# Tuning a minibinder against an Immunity protein 35 domain

The target is the Immunity protein 35 domain-containing protein from Nonomuraea turkmeniaca.

Target sequence: MVEPPEDALYEMITELALPDNTFVIVEPDEDDPTWFASVARLDDGTYEVEYRDTLHRYHRLDTATDPSRIASDVTIWTAQASRAHAALSRDSLPDF

Starting binder: HLRIRRSGMSPIPIELRNQVVIVQPYMEYDENGRPKKIFLRVKFSDGKTVAIRLKPEKGKIRIVEDDITEERRRELIEVVRRFLRENGIEMKV

Co-folded model of the target and the binder:
Amino acid sequence: MVEPPEDALYEMITELALPDNTFVIVEPDEDDPTWFASVARLDDGTYEVEYRDTLHRYHRLDTATDPSRIASDVTIWTAQASRAHAALSRDSLPDF
Amino acid sequence: HLRIRRSGMSPIPIELRNQVVIVQPYMEYDENGRPKKIFLRVKFSDGKTVAIRLKPEKGKIRIVEDDITEERRRELIEVVRRFLRENGIEMKV
């Protein structure tokens, strides 16, 4: 299982700028992802951080100001989401 | 494997009947430069966000939201139609 580098995410968050580089998304490298996290730079200079996992019916939308904290939080959440979904794939669901 | 994607497109205001929504697009292209996968982050005037995934060649639309009203669904489909038209993307909607 490969985690995205937190340092690379931090740099991409700090590079977010109006008008044409306003959000970044972290998702599984799959054709039809079922979860993602995203960071959007808002007009007032704050960030909107979104987490969504459709298989677990999870959705959270946070406002934040610190790119370092955002990069850490997103890295932790996406690592957890990646491990949970990999565990389901590895265990193979039983046919009933 | 995870991937990190960044938008290379400006947010797009789209005027609906009773509000303006802001769309933040991300597009992936096939080997011929045609849109293959599109992610739209749609922000409504009340601050709520909805994500939409499109596959133009397959004609597939997936609204990433658990509980939406029929009115909200119609609004999102209109957002998709206007986005596609503004960007010259052919897709049955």

All structures and binding outcomes here are computed predictions, not measurements.

## Mutant 1

The binder changes p.Arg3Leu, p.Phe39Ala and p.Lys58Ile are predicted to weaken binding. Leu3 keeps the backbone pairing with target Glu27 but loses the salt bridges to Glu27 and Asp29. Ala39 is too small to cover target Phe23, Ile25 and Phe36 as the ring does. Either loss could matter, and the starting design stays.

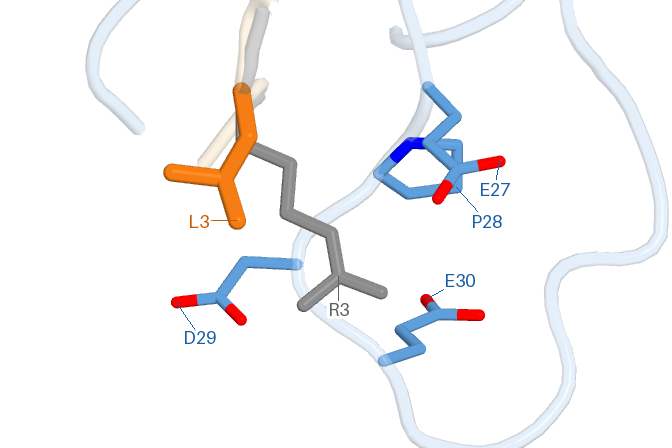
The change p.Arg3Leu near target Glu27 and Asp29, with the old side chain gray, the new one orange and target residues blue. Each close-up shows one of several predicted models, with close polar atoms joined by dashes; the discussion ignores those that don't recur across predictions.

## Mutant 2

With p.Ile4Met, p.Arg53His and p.Val64Trp, predicted binding is weaker. Met4 loses touch with target Pro4, and His53 gives up the salt bridge to target Glu27. Trp64 spreads beyond target Arg52 onto Pro33 through Phe36 and Thr54, yet that broader contact does not rescue the set.

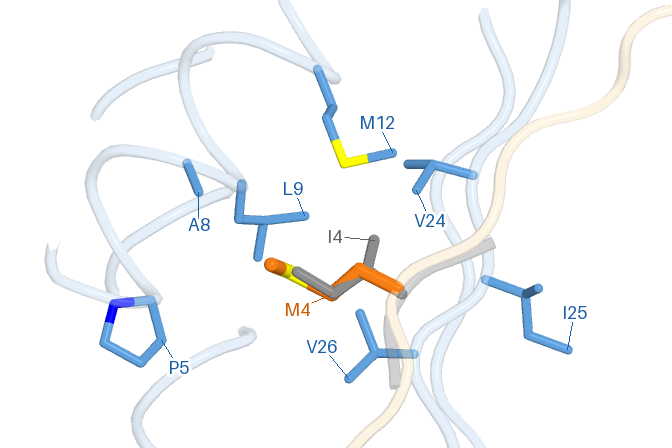
The change p.Ile4Met beside target Leu9, Met12 and Val26.

## Mutant 3

On its own, p.Arg5Trp is predicted to weaken binding. This first-strand position keeps its backbone bond to target Ile25 and gains contact with Phe23 and Glu27, while binder Arg3 loses its salt bridge to target Asp29. The contacts do not clearly explain the decline.

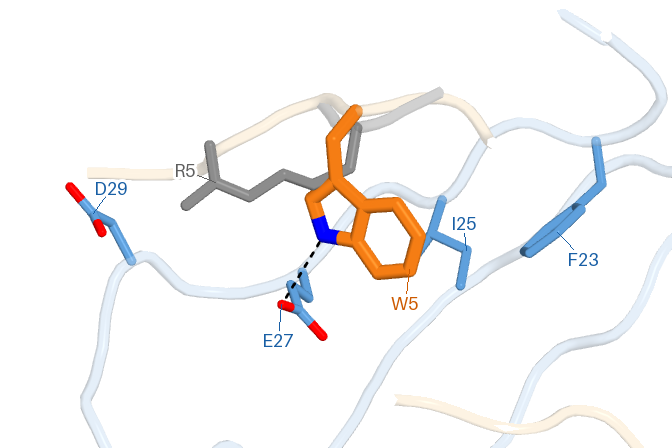
The change p.Arg5Trp with target Phe23, Ile25 and Glu27.

## Mutant 4

After p.Gln24Gly, predicted binding is much weaker. Gln24, in the binder's third strand, hydrogen-bonds to target Thr22 and rests against Phe23. With glycine, no reliable bound arrangement emerges, perhaps because it both removes the side chain and loosens the strand.

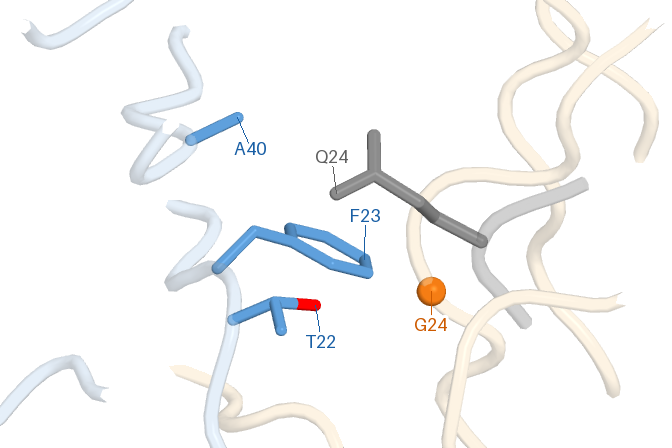
The change p.Gln24Gly near target Thr22 and Phe23.

## Mutant 5

Combining p.His1Arg, p.Arg53Tyr and p.Glu65Met leaves predicted binding about the same. Arg1 retains the backbone bond to target Asp29, and Tyr53 still meets target Pro33. The salt bridges from binder positions 53 and 65 to target Glu27 and Arg52 disappear, suggesting that neither is essential. These changes are not kept.

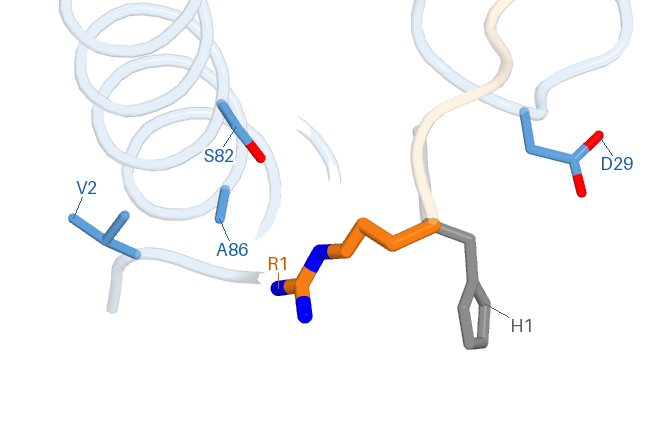
The change p.His1Arg beside target Val2 and Asp29.

## Mutant 6

Together, p.Ser7Phe, p.Gly8Tyr and p.Gln24Tyr are predicted to weaken binding greatly. The original small or polar residues lie by target Asp20, Thr22 and Phe23, and the mutant cannot be placed with confidence. Crowding by the rings is plausible, but no single change can be blamed.

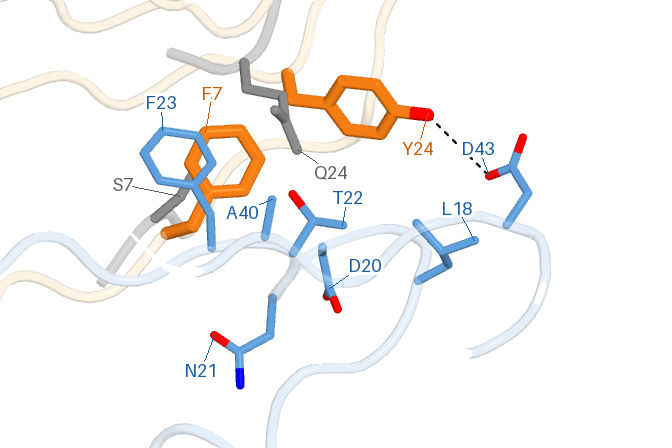
The changes p.Gln24Tyr and p.Ser7Phe around target Asp20 through Phe23.

## Mutant 7

With p.Tyr26Leu, predicted binding is much stronger. Tyrosine at this third-strand position only grazes target Phe23, whereas leucine settles against Phe23 and Ile25. Its branched side chain probably fits this hydrophobic patch better, despite being smaller. This becomes the best design so far and the base for further changes.

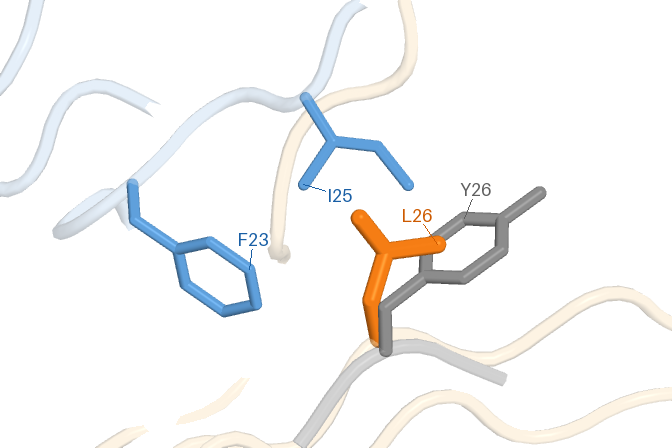
The change p.Tyr26Leu with target Phe23 and Ile25.

## Mutant 8

Adding p.Gln24Glu, p.Lys55Arg and p.Val64Tyr is predicted to strengthen binding. Where valine meets only target Arg52, Tyr64 also reaches Thr34, Phe36 and Thr54 and hydrogen-bonds to the Pro33 backbone. Glu24 preserves glutamine's contacts, and Arg55 pairs with target Asp32 while letting go of Asp31. The tyrosine is a tempting explanation, but its effect is not isolated. All three changes carry forward.

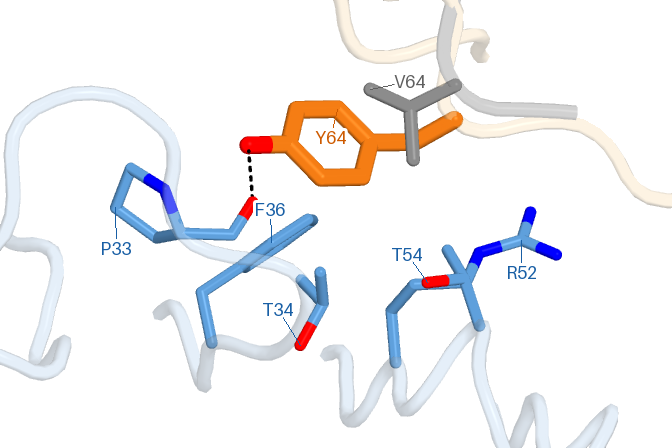
The change p.Val64Tyr among target Pro33, Thr34, Phe36, Arg52 and Thr54.

## Mutant 9

The set p.Arg6Tyr, p.Ser10Arg and p.Phe39Ala makes predicted binding much weaker than in the best design so far. Tyr6 stays on target Met12 but loses the Glu15 salt bridge, and Arg10 only brushes target Pro19 and Asp20. Ala39 again uncovers the target's hydrophobic patch, making it a recurring suspect.

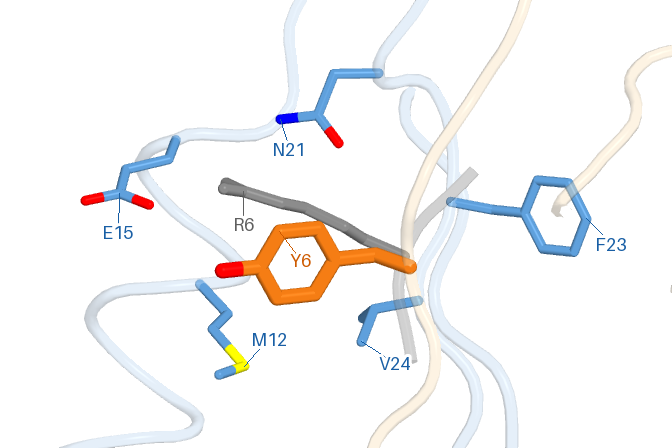
The change p.Arg6Tyr near target Met12 and Glu15.

## Mutant 10

With p.Arg5Leu, p.Arg6Met and p.Thr49Val, predicted binding is stronger. Leu5 lies against target Ile25, and Val49 reaches target Leu61. Met6 trades a salt bridge for broader contact with target Met12, Glu15, Leu16, Asn21 and Val24. Better nonpolar packing is the likely shared reason, and this becomes the best design so far.

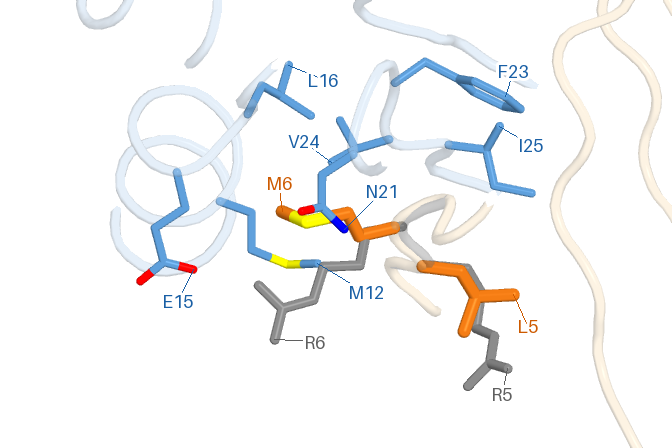
The changes p.Arg6Met and p.Arg5Leu with target Met12, Leu16, Val24 and Ile25.

## Mutant 11

The single change p.Glu24Leu leaves predicted binding essentially unchanged. Leucine gives up the hydrogen bond to target Thr22 but touches both Thr22 and Phe23. Filling this space seems to matter more than the polar bond. The binder keeps Glu24.

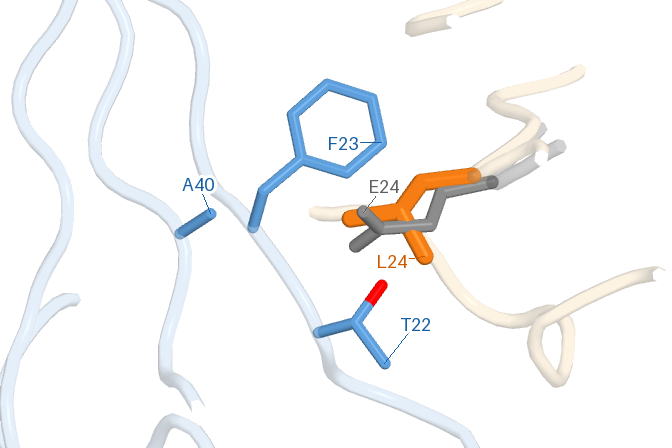
The change p.Glu24Leu beside target Thr22 and Phe23.

## Mutant 12

After p.Glu24Asp, p.Arg62Lys and p.Tyr64Phe, predicted binding is about the same. Asp24 keeps glutamate's contacts, while Lys62 loses the salt bridge to target Asp32. Phe64 covers much the same surface without bonding to target Pro33, so the hydroxyl looks optional. None is adopted.

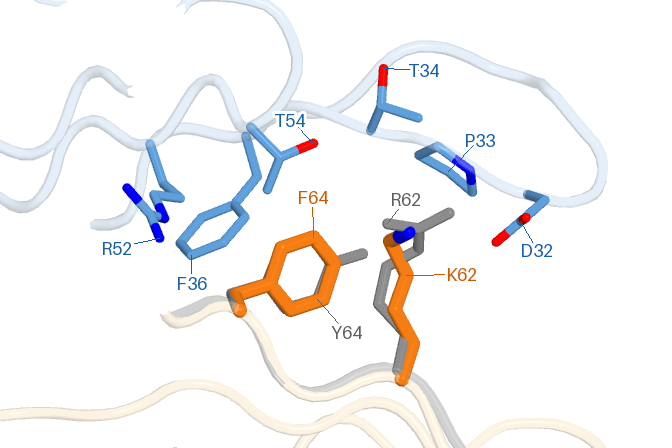
The changes p.Tyr64Phe and p.Arg62Lys near target Asp32, Pro33, Phe36 and Arg52.

## Mutant 13

Introducing p.Lys37Pro, p.Phe39Tyr and p.Lys43Pro is predicted to weaken binding. The prolines remove salt bridges to target Asp31 and Glu48 and, lacking a backbone NH, may distort the binder's fourth strand. Tyr39 gains a hydrogen bond to target Glu27 but leaves Phe36. These effects cannot be separated.

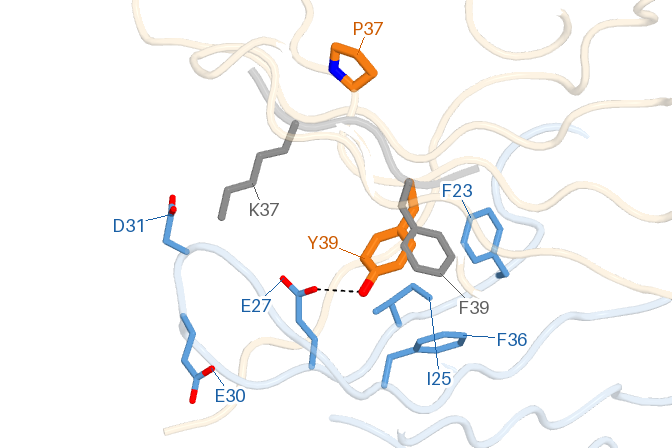
The changes p.Phe39Tyr and p.Lys37Pro with target Phe23, Glu27, Asp31 and Phe36.

## Mutant 14

With p.Gly8Asp, p.Pro25Val and p.Arg62Gln, predicted binding holds roughly level. Binder positions 8 and 25 remain at the fringe of the interface. Gln62 swaps the salt bridge to target Asp32 for a bond to the Pro33 backbone, while binder Lys60 picks up Asp32, possibly compensating. The best design so far stands.

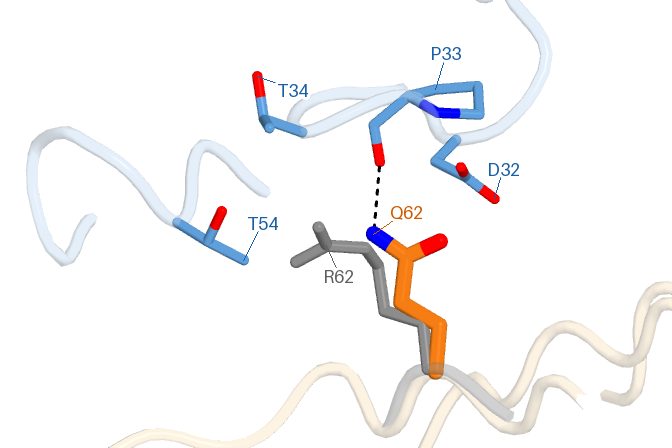
The change p.Arg62Gln beside target Asp32 and Pro33.

## Mutant 15

Alone, p.Arg53His makes little difference to predicted binding and is not kept. Histidine stays against target Pro33 without arginine's salt bridge to Glu27. This suggests that the decline in mutant 2 comes from its other changes, although the surrounding sequence now differs.

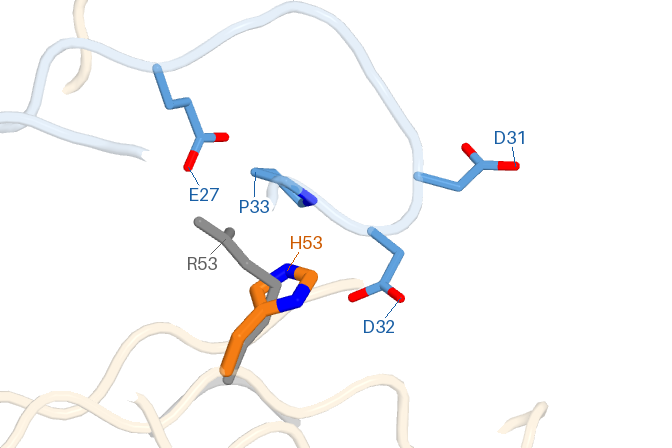
The change p.Arg53His near target Glu27 and Pro33.

## Mutant 16

The combination of p.Ser7Asp, p.Ser10Arg and p.Asp66Lys is predicted to weaken binding. Lys66 loses the salt bridge to target Arg52 and puts a positive charge beside Arg57. Asp7 bonds to the target Thr22 side chain but no longer to the Asp20 backbone. These costs may outweigh the new salt bridge from Arg10 to target Asp20.

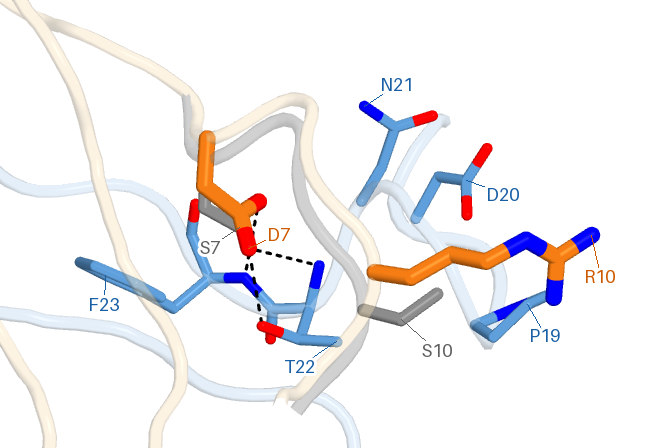
The changes p.Ser7Asp and p.Ser10Arg along target Pro19 through Phe23.

## Mutant 17

With p.Lys43Arg, predicted binding is about the same. Either side chain forms a salt bridge with target Glu48, so the two positive residues appear interchangeable here. The binder retains Lys43.

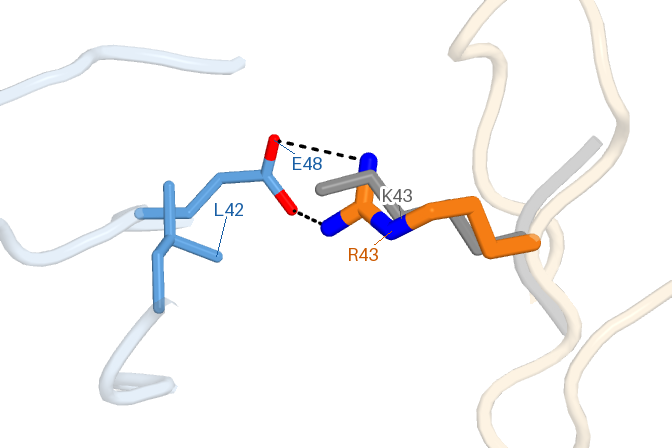
The change p.Lys43Arg with target Leu42 and Glu48.

## Mutant 18

Making p.Pro11Trp, p.Lys43Asn and p.Lys58Arg leaves predicted binding much as it is. Trp11 exchanges proline's contact with target Thr22 for packing and a backbone bond at Pro19. Asn43 loses the salt bridge to target Glu48, while Arg58 maintains the one to target Asp31. Gains and losses may cancel, and nothing carries forward.

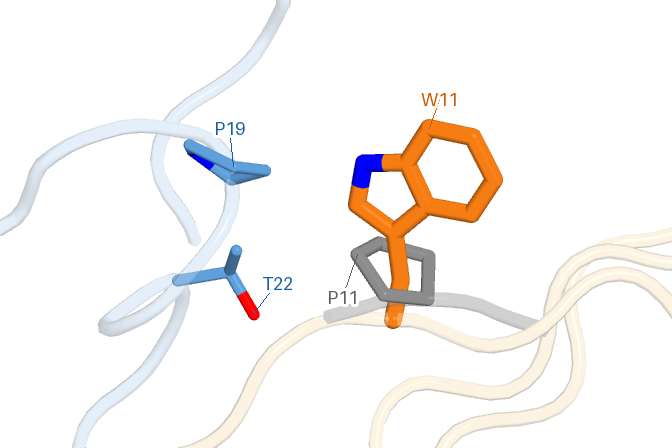
The change p.Pro11Trp beside target Pro19 and Thr22.

## Mutant 19

With p.Leu5Tyr, p.Ser10Pro and p.Lys37Thr, predicted binding is weaker. Tyr5 extends from target Ile25 to Glu27, and Pro10 trades a hydrogen bond to target Asp20 for contact with Pro19. Thr37 loses lysine's hold on target Glu30 and Asp31. Either the ring or the missing polar contacts could be responsible.

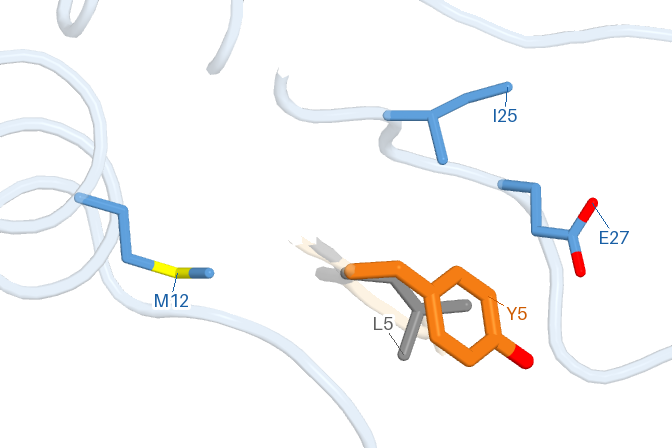
The change p.Leu5Tyr near target Ile25 and Glu27.

## What this target wants from a binder

The best design overall is mutant 10, whose predicted binding is much stronger than the starting design's, with a confidently modelled interface. It carries p.Arg5Leu, p.Arg6Met, p.Gln24Glu, p.Tyr26Leu, p.Thr49Val, p.Lys55Arg and p.Val64Tyr.

Final binder: HLRILMSGMSPIPIELRNQVVIVEPLMEYDENGRPKKIFLRVKFSDGKVVAIRLRPEKGKIRIYEDDITEERRRELIEVVRRFLRENGIEMKV

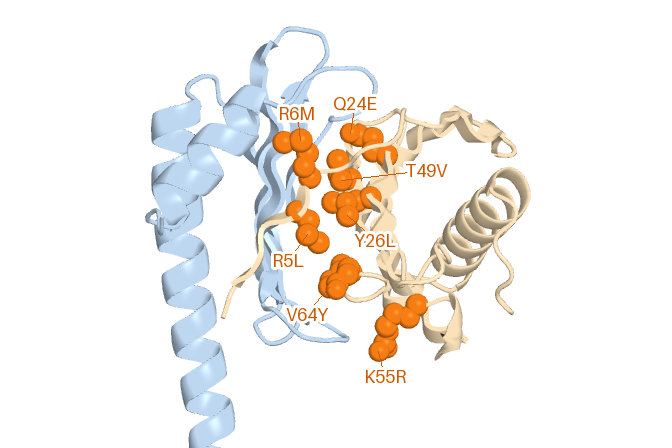
The whole final complex, with the target pale blue, the binder pale orange and side chains that differ from the start as orange spheres.

The predictions favor a binder whose opening residues pair backbone to backbone with target Phe23, Ile25, Glu27 and Asp29, with well-fitted nonpolar side chains around that pairing. Binder Leu5, Leu26 and Phe39 cover the target patch of Phe23, Ile25 and Phe36, while binder Ile4 and Met6 meet the surface around target Met12. Leucine at 26 has the clearest support, since its large predicted gain comes from a single change.

Binder position 24 appears to need a medium-sized side chain, with Gln, Glu, Asp and Leu all tolerated. At 64, Tyr or Phe suits the surface around target Phe36 and Arg52. At the edges, the favored design keeps Lys37 by target Asp31 and Asp66 by target Arg52 and Arg57, though that evidence comes from combined changes. The salt bridges from binder positions 53, 62 and 65 look dispensable.

The predictions argue directly against glycine at binder position 24 and tryptophan at 5. Less directly, they favor avoiding alanine at 39, prolines in the fourth strand, aromatic rings at 7, 8 and 24 together, and a positive charge at 66.